Interviewer: The target is a cupin type-2 domain-containing protein from unclassified Bacillota, possibly just one domain of it: MAEIETKPASLFRRFDPHAYRWDGVELEEYKLHQGQHPGEGWKDITRQVVAGRHGEPCAFRVRYFEVGPGGHSSLEKHEHIHIVMTLRGKGRVIIGDDVFETQPFDVMYVPPMTPHQFVNDGDEPFGFVCVVDADRDRPQPLSPEELARLKANPATAAVMRA

The starting minibinder has 90 residues: SEIERRLRKFIRDTRDLLQDLKDFIAEYYEGDITDENYELFRKLRRRMLRINKEAYLIRGAIERNPEARELLRRSRKLMNKIARKYLSSI

A model of the two together, with the target as the first chain:
Amino acid sequence: MAEIETKPASLFRRFDPHAYRWDGVELEEYKLHQGQHPGEGWKDITRQVVAGRHGEPCAFRVRYFEVGPGGHSSLEKHEHIHIVMTLRGKGRVIIGDDVFETQPFDVMYVPPMTPHQFVNDGDEPFGFVCVVDADRDRPQPLSPEELARLKANPATAAVMRA
Amino acid sequence: SEIERRLRKFIRDTRDLLQDLKDFIAEYYEGDITDENYELFRKLRRRMLRINKEAYLIRGAIERNPEARELLRRSRKLMNKIARKYLSSI
């Protein structure tokens, strides 16, 4: 597939609901490197950076993530926040000490330094759009104390993945 | 004119950024991501964001200047290459 890196960002990107793709946006793996550090476990996620990577003069990025059946994001925390809207399927999300079951058009807010993980226990794709700062800190693994707290909480323990 | 001054500054700033992106790749791209080089990456990215904003504001002048267009294209390409690695989990 030819890549056009020098063009200004498109004013309009058509969505293909059959392929679940935005025109001119690369489909990528969630991480380019396998989890080599504590807290980096993830499974079966792809990413499409829909806005903020194509020369747009904005302070944020808009990204679409799709979690395949049985997949999950890393269990992590960081200073930058997430604003998330579910677009496809259903999933379960850990935010702090709470678990939320989400479906299309639900909106979630992940505050600074709040443990979070997106999990697909179902048999259909779970997809969401996520807005983050363009200039943001690296994710951090949870402390031993935070992990113990989530494991001791029946709600989060049932959902969390490593 | 003011537009001419902004275009000259844009070319200078973008040329400087392009060189710094090349230097960053040469020194750090193949190695591990550390707190120190991640902070250097963030500084480069903030510069790229400012350049992208100016590029929009003076887009007519840039469109008419082949050097400005090429510097912008190359800087974006290298910035995206670095960011693909450095932001792969964020």

Where do they meet?

Designer: The binder's second helix lies along a charged target loop, from Ala134 to Pro139. Its third helix and C-terminal tail reach toward the target's Glu26, Lys31 and Arg63. All structures and effects on binding here are a model's plausible estimates, not measurements.

Interviewer: What does valine in place of Tyr56, in the second helix, do?

Designer: Computed binding barely moves. Tyrosine only grazes the target's Pro57, and valine rests against it to no evident benefit. The starting design stays.

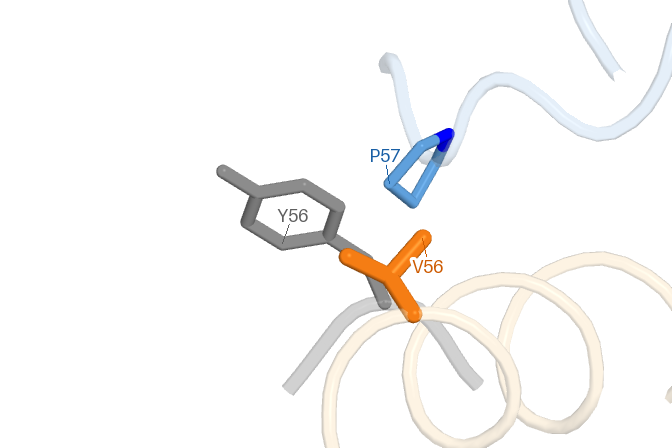
Valine in place of Tyr56 beside the target's Pro57, with the old side chain gray, the new one orange and the target blue. Only one of the repeated predictions is pictured each time, with dashes for its possible hydrogen bonds; the text counts only contacts that most of the models share.

Interviewer: And asparagine in place of Arg42, in the same helix?

Designer: That is a predicted loss. Arginine forms a salt bridge with the target's Asp135 and leans on its Arg136, whereas the variant has no dependable placement. Short, neutral asparagine probably lacks the necessary reach and charge.

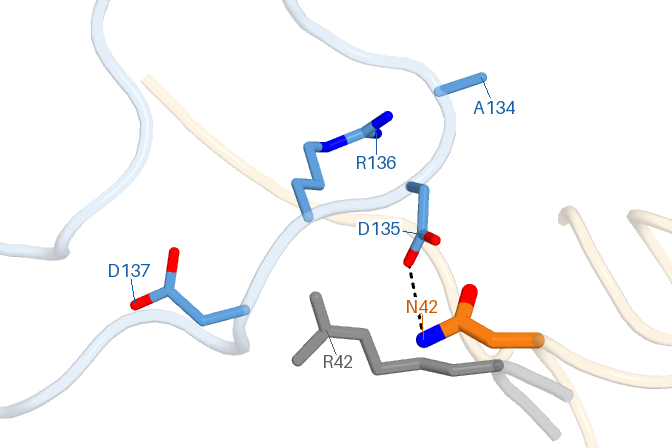
Asparagine in place of Arg42, with target residues Ala134 to Asp137.

Interviewer: How about isoleucine in place of Arg46, methionine in place of Lys53, threonine in place of Arg76 and leucine in place of Asn80?

Designer: Computed binding falls sharply, and the model cannot settle on a complex. Losing Arg46's salt bridge to the target's Asp135 is a plausible cause, since the other three hardly meet the target, but the swaps are not separated.

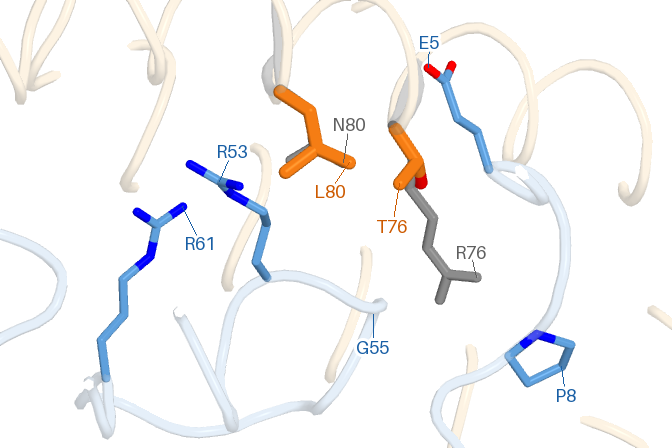
Leucine in place of Asn80 and threonine in place of Arg76, overlaid on the earlier pose near the target's Glu5, Arg53 and Gly55.

Interviewer: Suppose we put alanine in place of Ile33, lysine in place of Arg45, arginine in place of Lys53 and isoleucine in place of Leu87?

Designer: The set is predicted to be tolerated, with no real gain. Lys45 keeps arginine's hydrogen bond to the backbone of the target's Ala134. The binder shifts: Ala33 makes a backbone hydrogen bond to the target's Arg138, the new arginine meets its Pro57, and Ile87 meets its Arg47 and Arg136. Ile90 in the tail gives up some packing, perhaps offsetting this.

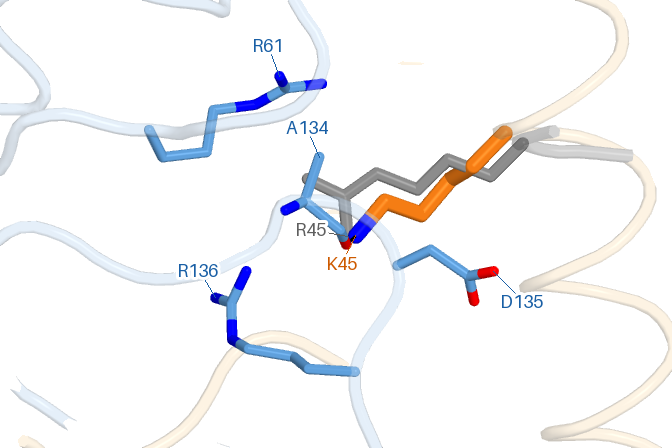
Lysine in place of Arg45, with the target's Arg61, Ala134, Asp135 and Arg136.

Interviewer: What about leucine in place of Tyr38, isoleucine in place of Leu49, proline in place of Ala83 and glutamate in place of Lys85?

Designer: This candidate is far less likely to bind, by the model, and has no reliable pose. Tyr38 lies against the target's Asp137 and Arg138 and hydrogen-bonds to its Arg136 backbone, while the others make only glancing contact. Removing the ring could hurt, as could proline disrupting the third helix.

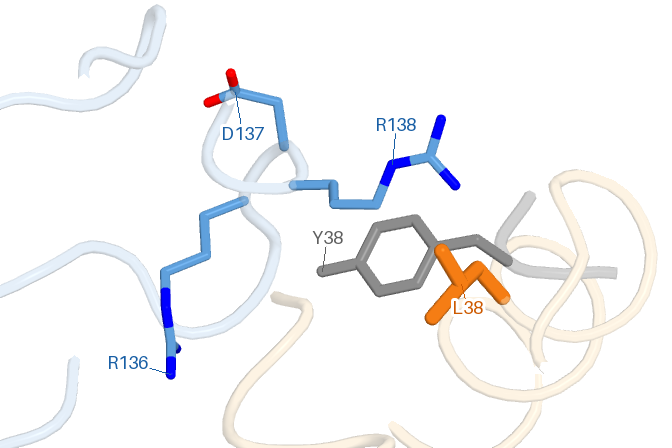
Leucine in place of Tyr38, with the target's Arg136, Asp137 and Arg138.

Interviewer: And arginine in place of Leu49?

Designer: There is no clear predicted gain or loss. Leucine brushes the target's Cys58, and arginine brushes its Asp135 without forming a salt bridge.

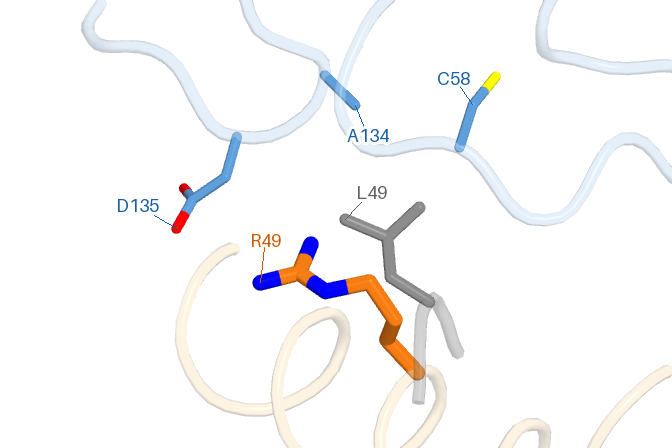
Arginine in place of Leu49, with the target's Cys58, Ala134 and Asp135.

Interviewer: What happens with glutamine in place of Tyr38?

Designer: Alone, that swap is predicted to be severely damaging, leaving no convincing complex. Glutamine can still form hydrogen bonds, so I infer that it lacks the broad aromatic face that rests on the target's Asp137 and Arg138.

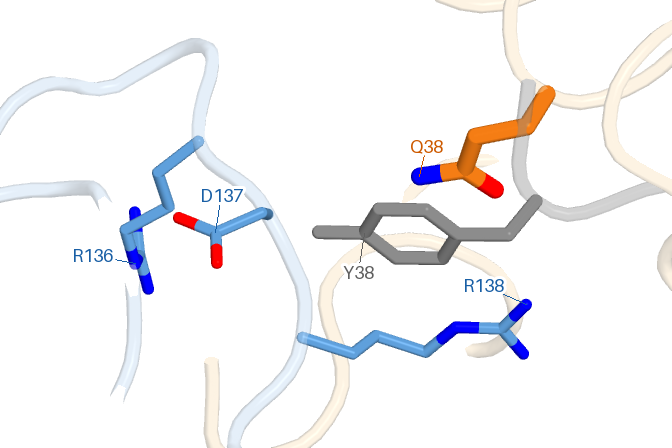
Glutamine in place of Tyr38, with target residues Arg136 to Arg138.

Interviewer: Take threonine in place of Arg42, phenylalanine in place of Lys53, alanine in place of Ser88 and methionine in place of Ile90.

Designer: The predicted loss is large, and the binder's position becomes uncertain. The salt bridge from Arg42 to the target's Asp135 is again removed. The swaps also alter Ile90, which sits against the target's Arg136, Arg138 and Pro139, and Ser88, beside its Leu32, so the blame may be shared.

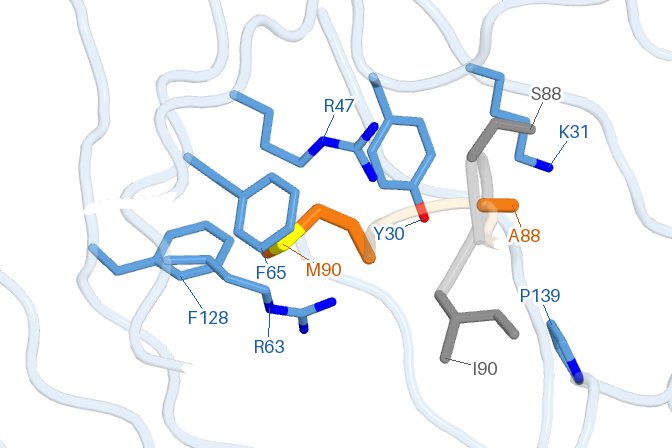
Methionine in place of Ile90 and alanine in place of Ser88, overlaid on the earlier pose near the target's Tyr30, Lys31, Arg63 and Pro139.

Interviewer: How does leucine in place of Arg84, in the third helix, fare?

Designer: Computed binding holds about level. A salt bridge to the target's Glu26 gives way to a faint touch on its Arg53, so that bridge appears dispensable. The starting design remains the best design so far.

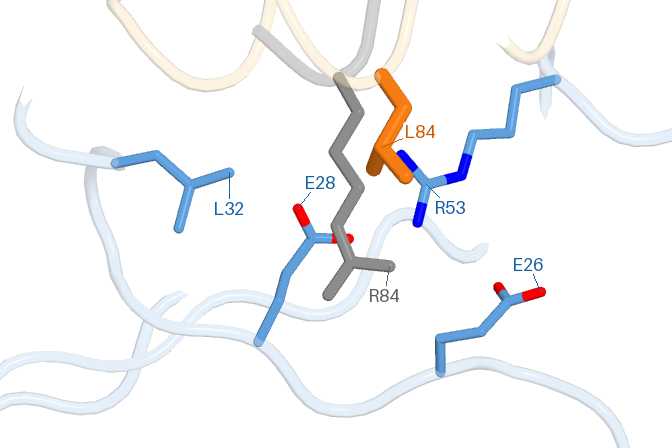
Leucine in place of Arg84, with the target's Glu26, Glu28, Leu32 and Arg53.

Interviewer: What about glutamate in place of Gly60 and aspartate in place of Leu87?

Designer: Computed binding goes up greatly, making this the best design so far. In the tail, leucine only skims a cluster of target arginines. Aspartate forms salt bridges with the target's Arg53 and Arg136 and a backbone hydrogen bond to its Arg47. The binder shifts, and its Ile33 and Arg45 gain hydrogen bonds to the target loop.

Charge complementarity is the likely explanation. Position 60 has no lasting target contact either way, though glutamate might steady the second helix better than glycine. Both swaps carry forward.

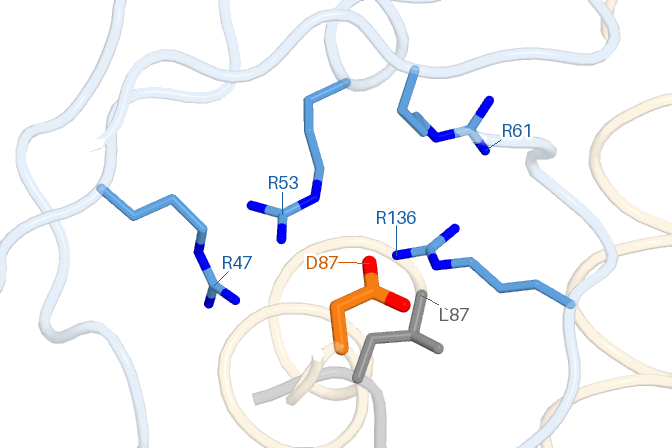
Aspartate in place of Leu87, with the target's Arg47, Arg53, Arg61 and Arg136.

Interviewer: On that design, what does threonine in place of Leu49 do?

Designer: It is predicted to be tolerated, and no more. Leucine now rests on the target's Pro57 and Cys58, while threonine just grazes its Cys58 and Arg61. That packing seems to matter little.

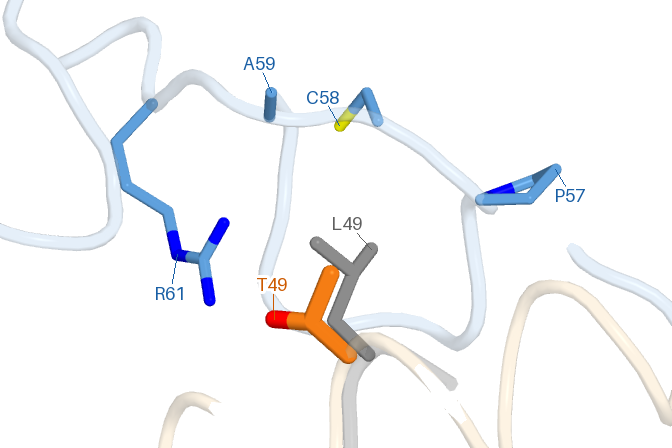
Threonine in place of Leu49, with the target's Pro57, Cys58, Ala59 and Arg61.

Interviewer: And glutamate in place of Ala83?

Designer: This is a predicted gain, and it becomes the best design so far. Alanine scarcely reaches the target's Arg47 and Arg53. The longer, acidic glutamate lies against the target's Arg53 and forms a salt bridge with its Arg61, presumably satisfying more of the positive cluster. The binder's Asp87 trades the target's Arg53 for Arg63, and the gain comes despite Arg84 losing its bridge to the target's Glu26.

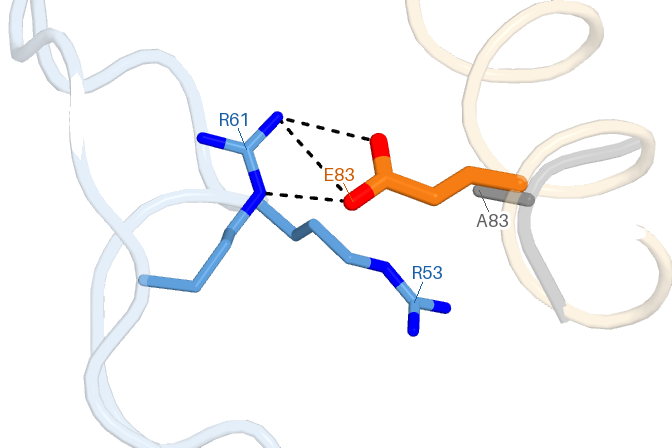
Glutamate in place of Ala83, with the target's Arg53 and Arg61.

Interviewer: What about leucine in place of Lys53 and threonine in place of Ser88?

Designer: The candidate is about as likely to bind, by the model, so neither is kept. Leucine meets the target's Pro57 just as lysine does. Threonine loses serine's backbone hydrogen bond to the target's Lys31 and only skims that area, while the binder's Arg84 regains the target's Glu26.

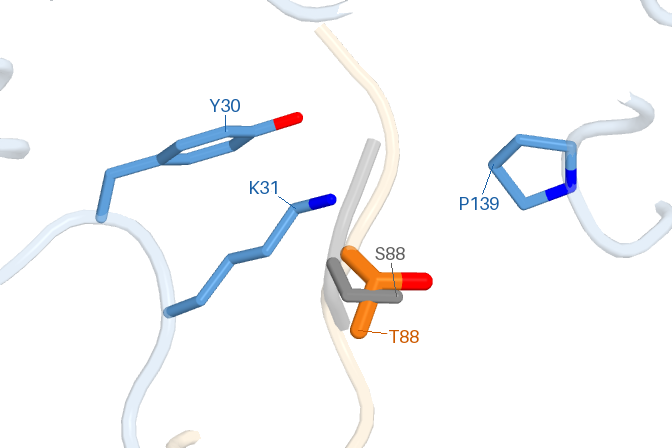
Threonine in place of Ser88, with the target's Tyr30, Lys31 and Pro139.

Interviewer: And phenylalanine in place of Leu49 with glutamine in place of Arg76?

Designer: Computed binding is essentially unchanged. Phenylalanine covers the same target stretch as leucine, Pro57 to Ala59, and glutamine loosens a contact with the target's Gly55. Neither carries forward.

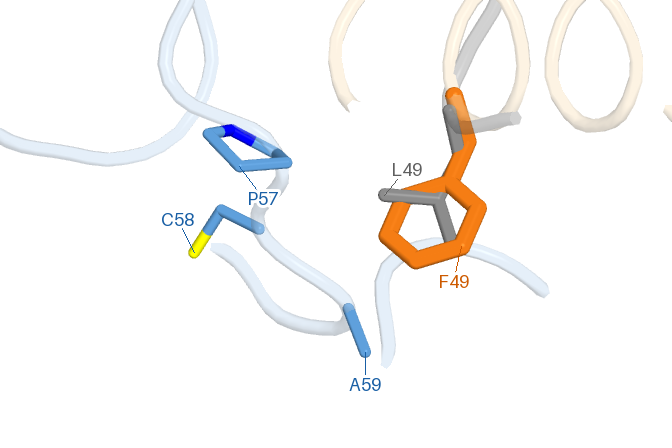
Phenylalanine in place of Leu49, with the target's Pro57, Cys58 and Ala59.

Interviewer: Consider phenylalanine in place of Tyr38, proline in place of Leu49, isoleucine in place of Ser88 and aspartate in place of Ser89.

Designer: Together they are predicted to be advantageous, and all four enter the best design so far. Asp89 keeps serine's hydrogen bonds to the target's Arg63 and His80 and adds salt bridges to its Arg63 and Arg136. Ile88 sits against the target's Lys31 and Pro139, and its backbone hydrogen bond moves from Lys31 to Tyr30.

Phe38 loses tyrosine's hydrogen bond but still lies on the target's Asp137 and Arg138, suggesting the ring is what counts. Pro49 retains only the target's Pro57. The added acid is an appealing explanation, but no swap is isolated.

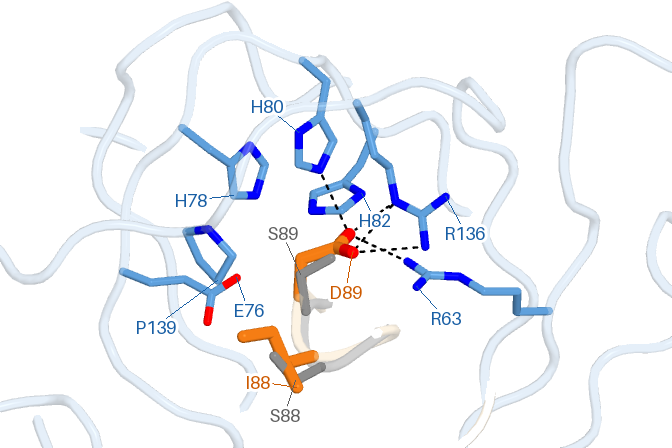
Aspartate in place of Ser89 and isoleucine in place of Ser88, near the target's Arg63, His80, Arg136 and Pro139.

Interviewer: What does alanine in place of Arg84 do?

Designer: The swap is predicted to be neutral and is not kept. It gives up the bridge to the target's Glu26 and packing on its Glu28, but keeps a backbone hydrogen bond to its Arg47. It also removes a positive charge near the target's Arg53, which may compensate.

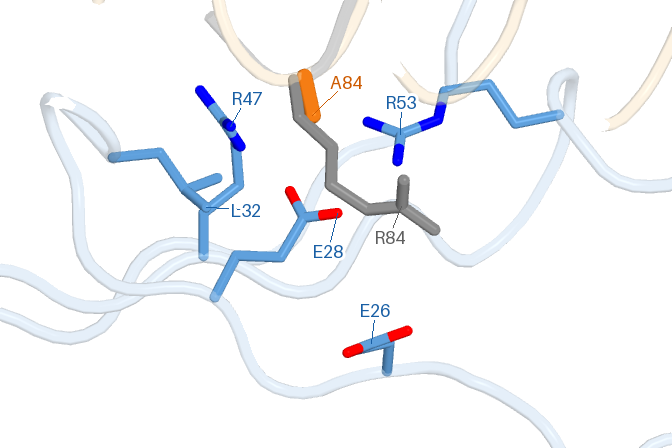
Alanine in place of Arg84, with the target's Glu26, Glu28, Arg47 and Arg53.

Interviewer: How about tryptophan in place of Phe38, threonine in place of Arg42, proline in place of Arg45 and valine in place of Glu83?

Designer: Computed binding drops steeply, with no trustworthy pose. The salt bridges from Arg42 to the target's Asp135 and from Glu83 to its Arg61 both go. Proline may distort the helix where Arg45 holds the target's Ala134, and tryptophan may crowd the loop. Any of these could contribute.

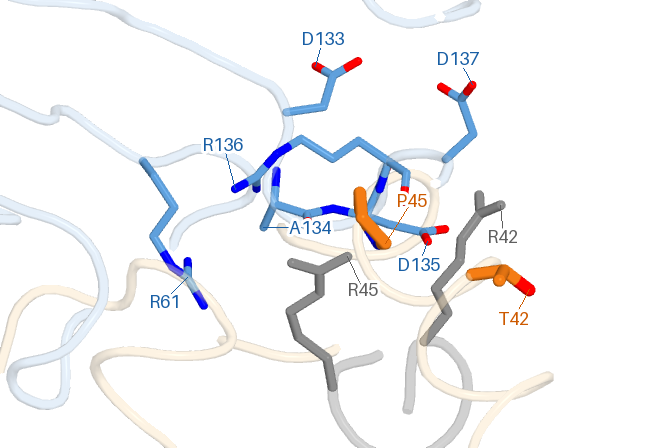
Proline in place of Arg45 and threonine in place of Arg42, overlaid on the earlier pose near the target's Arg61 and Asp133 to Asp137.

Interviewer: Which design comes out best overall?

Designer: The one carrying Phe38, Pro49, Glu60, Glu83, Asp87, Ile88 and Asp89. It is far more likely to bind than the start, by the model, and its interface is confidently predicted.

Its sequence is: SEIERRLRKFIRDTRDLLQDLKDFIAEYYEGDITDENFELFRKLRRRMPRINKEAYLIREAIERNPEARELLRRSRKLMNKIERKYDIDI

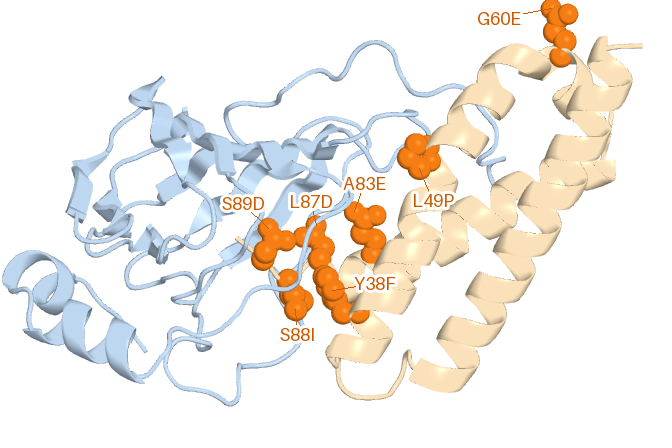
The final complex, with the target pale blue, the binder pale orange and side chains that differ from the start as orange spheres.

Interviewer: So what does this target want from a binder?

Designer: Along the second helix, the predictions favor an aromatic ring at 38, either tyrosine or phenylalanine, and arginines at 42 and 46 facing the target's Asp135, with firmer evidence for 42. Asp35 pairs with the target's Arg138, and arginine or lysine at 45 holds its Ala134 backbone.

Toward the C-terminus, they favor acids at 83, 87 and 89 against the target's Arg47, Arg61, Arg63 and Arg136, though only Glu83 is assessed alone. Ile90 finishes nestled among the target's Tyr30, Ile45, Phe65 and Phe128, suggesting a hydrophobic residue belongs there.

Binder positions 49, 53, 56 and 84 appear forgiving. The predictions argue against losing the ring at 38, putting short neutral residues at 42, or stripping the acids that face the target's arginines.